Client: The target is a YpoC-like domain-containing protein from Fictibacillus, with this sequence: MLKIPESMRHPLFFGNEEQLKEGDADVPFLEELLFYNGMGSSPHPQQKQGIEAKFMKWEAASSVIRSFFSERNRKEARNPMIFQLSCFLQALMWCNGQPAGNLLGWKEEIQSLDIKPVNVIERLEMICSEPDHYHSYIQLNELFQELQKKVAAIKHNG

The starting design is an 86-residue minibinder: MSVVERFKERLEERFPDASESVRRQAEEIGEHFELLWEELGDRSPQQFFFFYMSSVKSLFNIDQDVYDRVKEVVKALFEEEEAEEQ

Folding the sequences together gives this model.
């Protein structure tokens, strides 16, 4: 049983749940949940490998999600899109040296970040409102690509 | 003819003797138009145009020649839509 900290009880990701059973596949923000339950290391100090893993998860899932939209299957696209949105938020916060631990105040958290895509808050709001829509899939793909480029630029400079 | 059907027809005209891989790429580009138009075409045509043109190159890793042909088709189609609304 993983307790969900109050600051992370965002309905899009967790509904009205206050705890999760272990063993569920594709748990959003798993690394933060494990850390806050005393079961893992803080996720944001391991930025390089953890961030790349999130980009790789999107790359591995994106064609399957697109196929759901090709079949007009918004129902099957919804949960994968929400999970991938959590992966993007983790990569975004982690590359700025912070955990993704304040989901209820996410707009204020993102506003202060040094490393972020242009207009990221408006773009995330669109995805949050319609995660099962094709245009949200397109937007999330662009957000991942833009963040990946920004992260790569940091590595090259040092 | 629907906007989507007109786009697909005109896109096919721009690739008349294409290899099988180029034909597949054109089909994916047409499907991308269809899926995005269904959600945004009537609700927000200007947002559709911006999203479609900004995403088509990066989503399908197309070269500049293919991108330019797609752009010409989209621009001509929108000019026709504006004329019909008048």

Where do they meet?

Consultant: At a mostly helical site. The binder's second helix lays H32, L35, L36 and L40 against a target patch built around Y134, H135 and I138. Binder E34 and E38 form salt bridges with target R72, and binder E39 with target R74. From the third helix, L59 reaches target I138. All structures and binding effects here are computed, so experiments might show something different.

Client: Binder L40 rests against target H135. What does L40→H do?

Consultant: It is predicted to diminish binding greatly. Histidine still meets H135, but a polar ring probably covers it less well than a flexible, hydrophobic leucine.

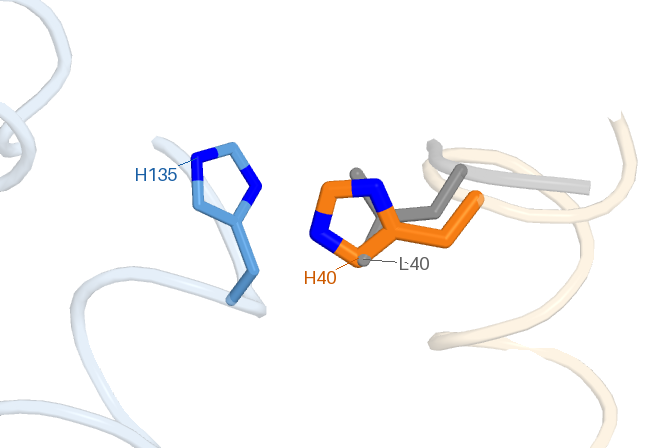
L40→H beside target H135, with the old side chain gray, the new one orange and the target blue. Here and below, any dashes link polar atoms that lie close in one sampled model; the text goes by what most predictions agree on, which may be fewer bonds.

Client: Binder H32 hydrogen-bonds to target Y134 and lies against both Y134 and I138. What about H32→R?

Consultant: That design is predicted to bind far more weakly. Arginine only grazes those residues and loses the hydrogen bond, probably because its polar end extends too far.

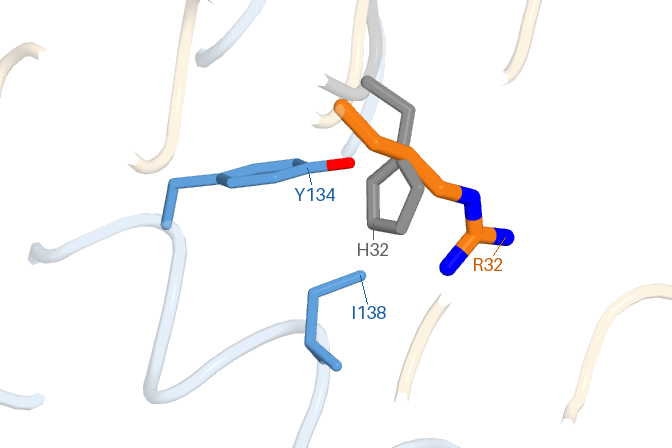
H32→R with target Y134 and I138.

Client: Q47, in the binder's third helix, has no lasting target contact. And Q47→A?

Consultant: The replacement is predicted to diminish binding. Alanine has no steady partner either, so the contacts don't explain it.

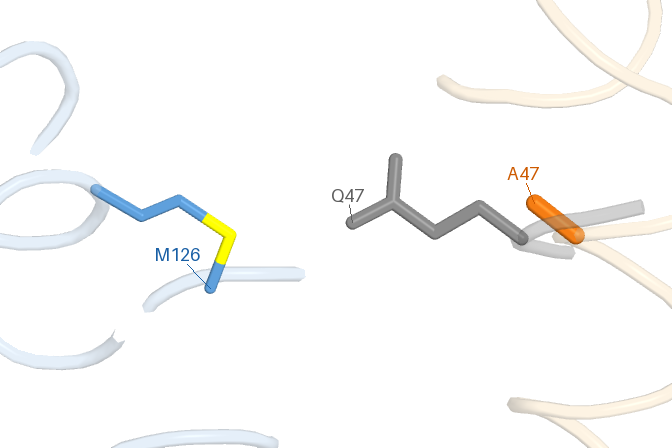
Q47→A with target M126.

Client: On that same helix, S55 just brushes target I138 and E142. How does S55→R fare?

Consultant: Much weaker binding is predicted. Arginine lies against both and forms a salt bridge with E142, but its bulk may cost more than those contacts return.

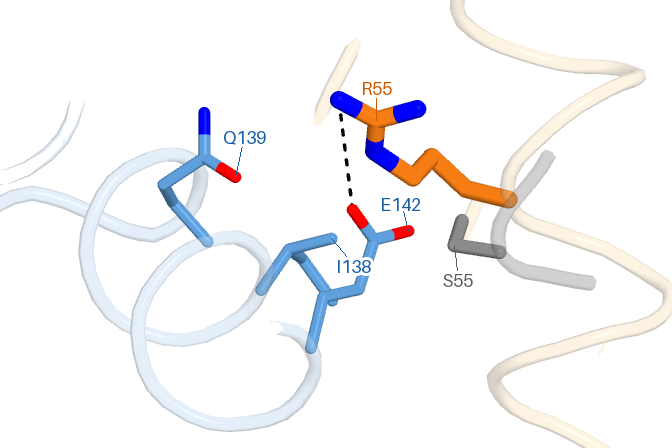
S55→R with target I138, Q139 and E142.

Client: Binder E38 pairs with target R72. What happens with E38→W?

Consultant: This design is predicted to bind more weakly. Tryptophan leans on target R72 and R74, but the salt bridge is gone. These positive side chains seem to prefer an opposite charge to a broad ring.

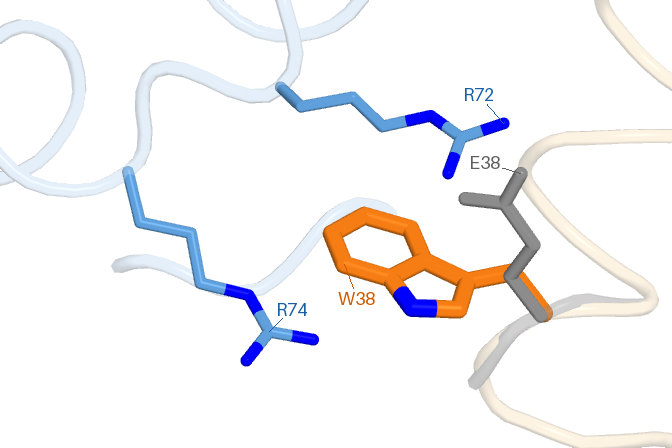
E38→W with target R72 and R74.

Client: Binder E39 bridges to target R74, touches H133 and Y134, and hydrogen-bonds to H135 and the backbone of Y134 and H135. What about E39→Q?

Consultant: It is predicted to diminish binding sharply. Glutamine keeps all those contacts except the salt bridge. With the shape nearly unchanged, the missing negative charge is the likely cause.

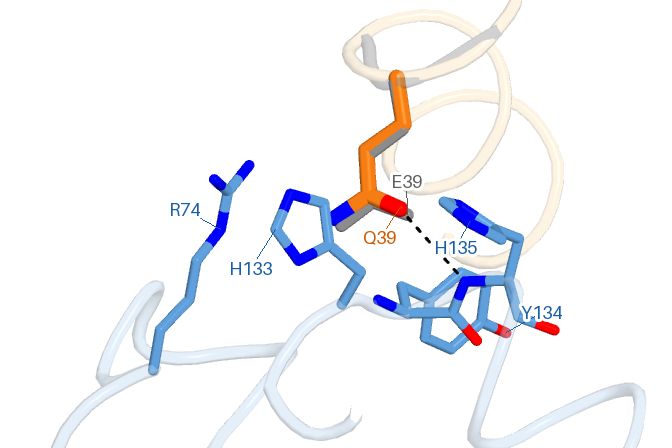
E39→Q with target R74, H133, Y134 and H135.

Client: Binder L35 nestles among target F69, S70, R72 and Y134. And L35→I?

Consultant: Predicted binding is essentially unchanged. Isoleucine retains only Y134, while binder L36 gains contact with target I138, perhaps compensating. The starting sequence remains the working design.

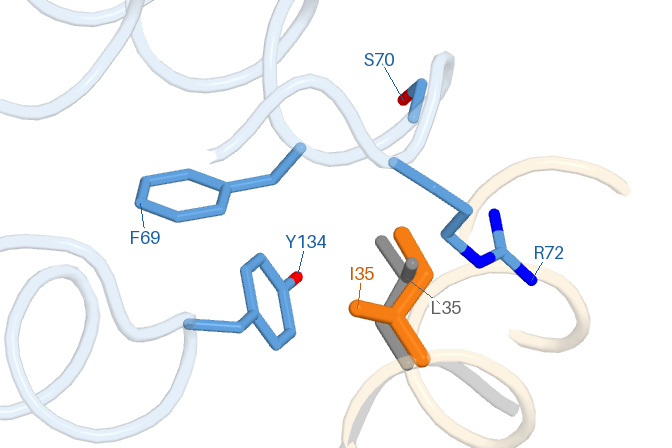
L35→I with target F69, S70, R72 and Y134.

Client: What does H32→F do, where histidine touches target Y134 and I138 and hydrogen-bonds to the tyrosine?

Consultant: The design is predicted to bind much more weakly. Phenylalanine still rests against both residues, but its ring cannot make the hydrogen bond, which suggests that the polar link matters.

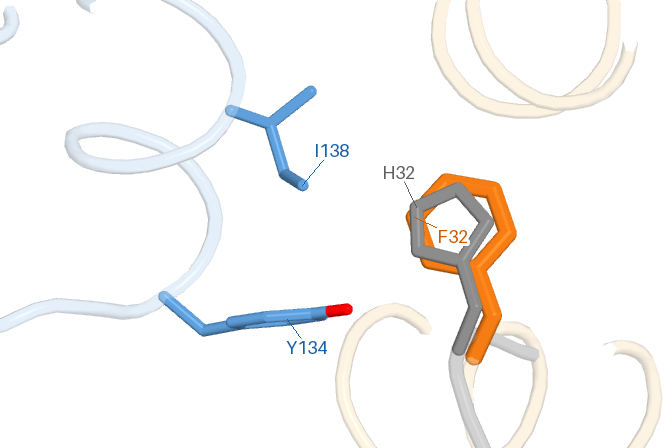
H32→F with target Y134 and I138.

Client: I62 sits in a binder loop with no regular partner on the target. What does I62→V do?

Consultant: It is predicted to boost binding, and joins the working design. Valine makes no lasting contact itself, but binder S54 gains a hydrogen bond to target E142, and binder L59 now meets target Y137. The smaller side chain may let the third helix settle against the target.

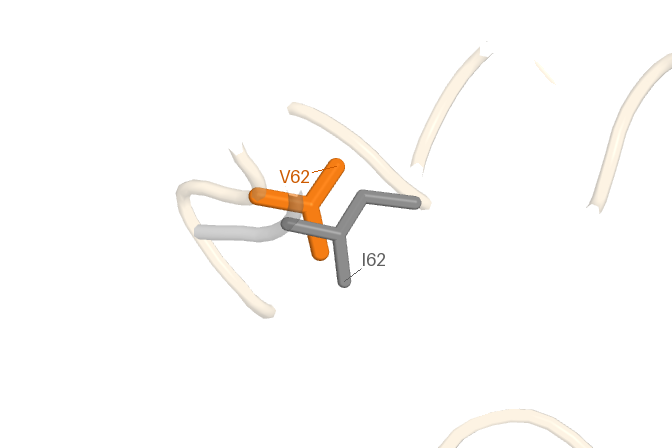
I62→V, with no target residue near enough to draw.

Client: With V62 in place, how about L35→W, at the leucine that touches target F69, S70, R72 and Y134?

Consultant: The prediction is weaker binding. Tryptophan keeps S70 and Y134 and reaches target R66, but gives up F69 and R72. Binder E31 loses its hydrogen bond to target S70, and binder L59 leaves target Y137, suggesting that the large ring shifts the binder.

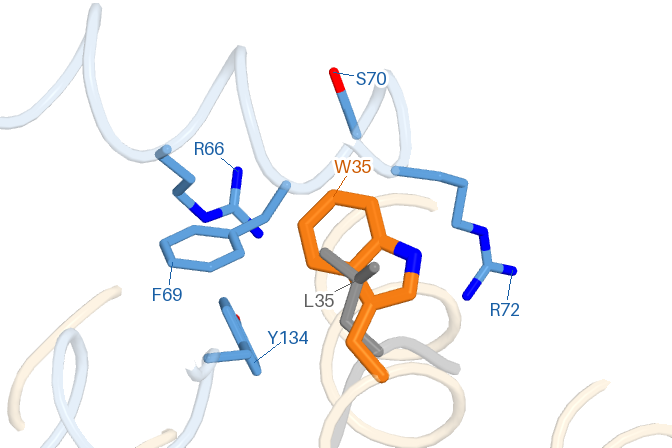
L35→W with target R66, F69, S70, R72 and Y134.

Client: Binder S55 still only skims target I138 and E142. What about S55→A?

Consultant: It is predicted to diminish binding greatly. Alanine rests on I138, a backbone hydrogen bond links it to E142, and binder L59 gains target N141, so the contacts don't account for the loss. Since arginine also fares poorly, this position may need something both small and polar.

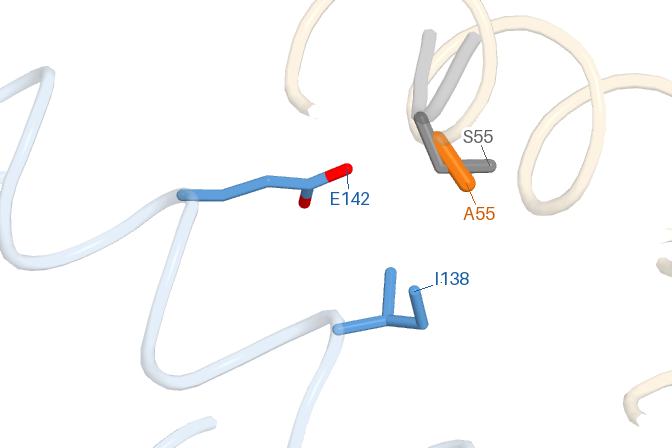
S55→A with target I138 and E142.

Client: E28, in the binder's second helix, lightly touches target R66. How does E28→T fare?

Consultant: That design is predicted to bind far more weakly. Threonine has no lasting hold on the target, though binder L59 again picks up target N141. Losing a negative charge near R66 may matter, as may threonine's poorer fit in a helix.

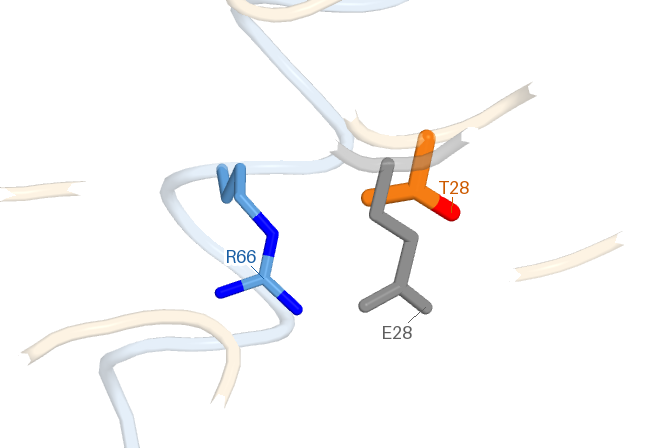
E28→T with target R66.

Client: And H32→N, at the histidine that hydrogen-bonds to target Y134 and lies against it and I138?

Consultant: This one is predicted to bind more tightly, so N32 joins V62 in the working design. Asparagine keeps both the hydrogen bond and the contact with Y134. It lets go of I138, which binder S55 now rests against. A smaller polar side chain may preserve the bond while letting the third helix approach.

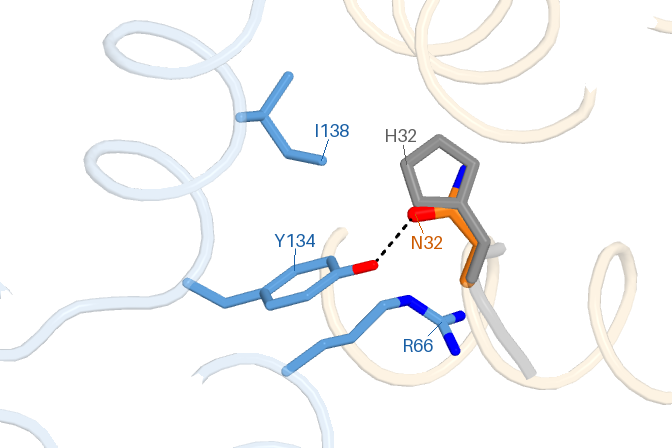
H32→N with target R66, Y134 and I138.

Client: Binder E39 still bridges to target R74 and engages H133, Y134 and H135. What happens with E39→T?

Consultant: The replacement is predicted to diminish binding. Threonine keeps only a hydrogen bond to H135, while binder F51 gains contact with target M126. Like glutamine, threonine lacks the charge, and it is probably too short to reach the other partners.

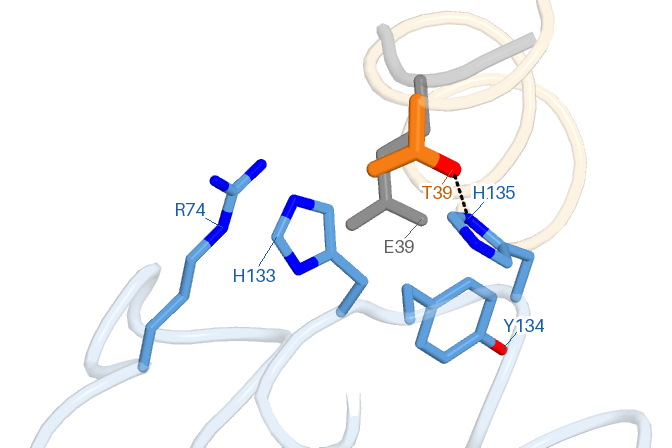
E39→T with target R74, H133, Y134 and H135.

Client: Binder N32 touches and hydrogen-bonds to target Y134. What does N32→Y do?

Consultant: It is predicted to diminish binding sharply. Tyrosine lies against target Y134 and I138 without the hydrogen bond. Binder E31 also loses its bond to target S70, and binder S58 loses a backbone hydrogen bond to target N141 and its close fit against E142. The large ring probably pushes both helices out of position.

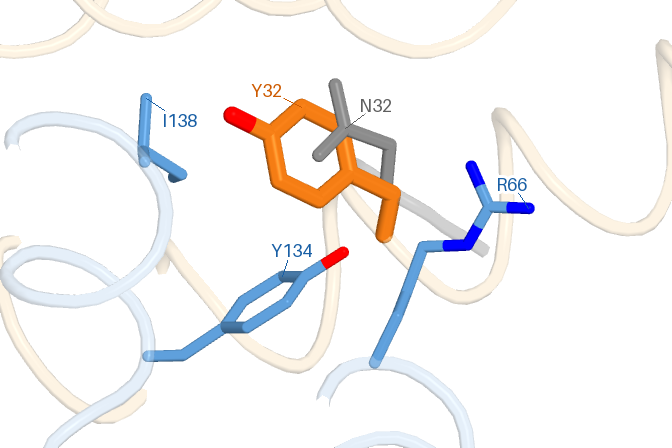
N32→Y with target R66, Y134 and I138.

Client: Which design comes out best overall?

Consultant: The one carrying I62→V and H32→N, which is predicted to bind far more tightly than the start: MSVVERFKERLEERFPDASESVRRQAEEIGENFELLWEELGDRSPQQFFFFYMSSVKSLFNVDQDVYDRVKEVVKALFEEEEAEEQ

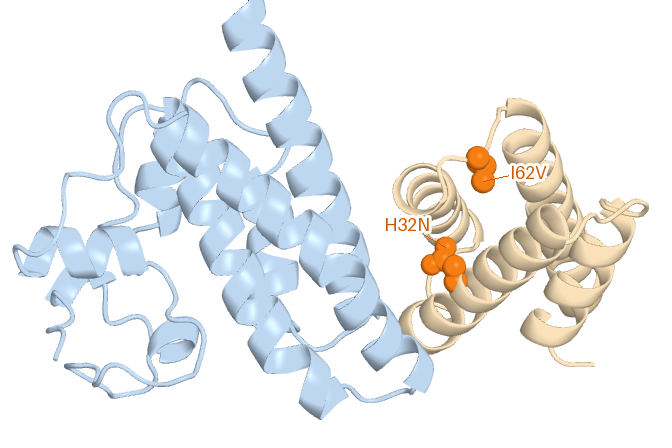
The final complex, with the target pale blue, the binder pale orange and the replaced side chains N32 and V62 as orange spheres.

Client: So what does this target want from a binder?

Consultant: The predictions favor two helices covering target Y134, H135 and I138, with hydrophobic side chains at binder positions 35, 36, 40, 51 and 59. Position 35 accepts leucine or isoleucine. Position 32 does best with a compact polar residue that hydrogen-bonds to target Y134.

They also favor negative charges facing the target's arginines: binder E39 for R74, E34 and E38 for R72, and probably E28 near R66. On the third helix, serines at 54, 55 and 58 suit the surface around target I138 and E142, and valine is preferred to isoleucine at loop position 62.

The predictions argue against neutralizing E28, E38 or E39, putting bulky residues at 32, 35 or 55, using histidine at 40, or trimming 47 or 55 to alanine.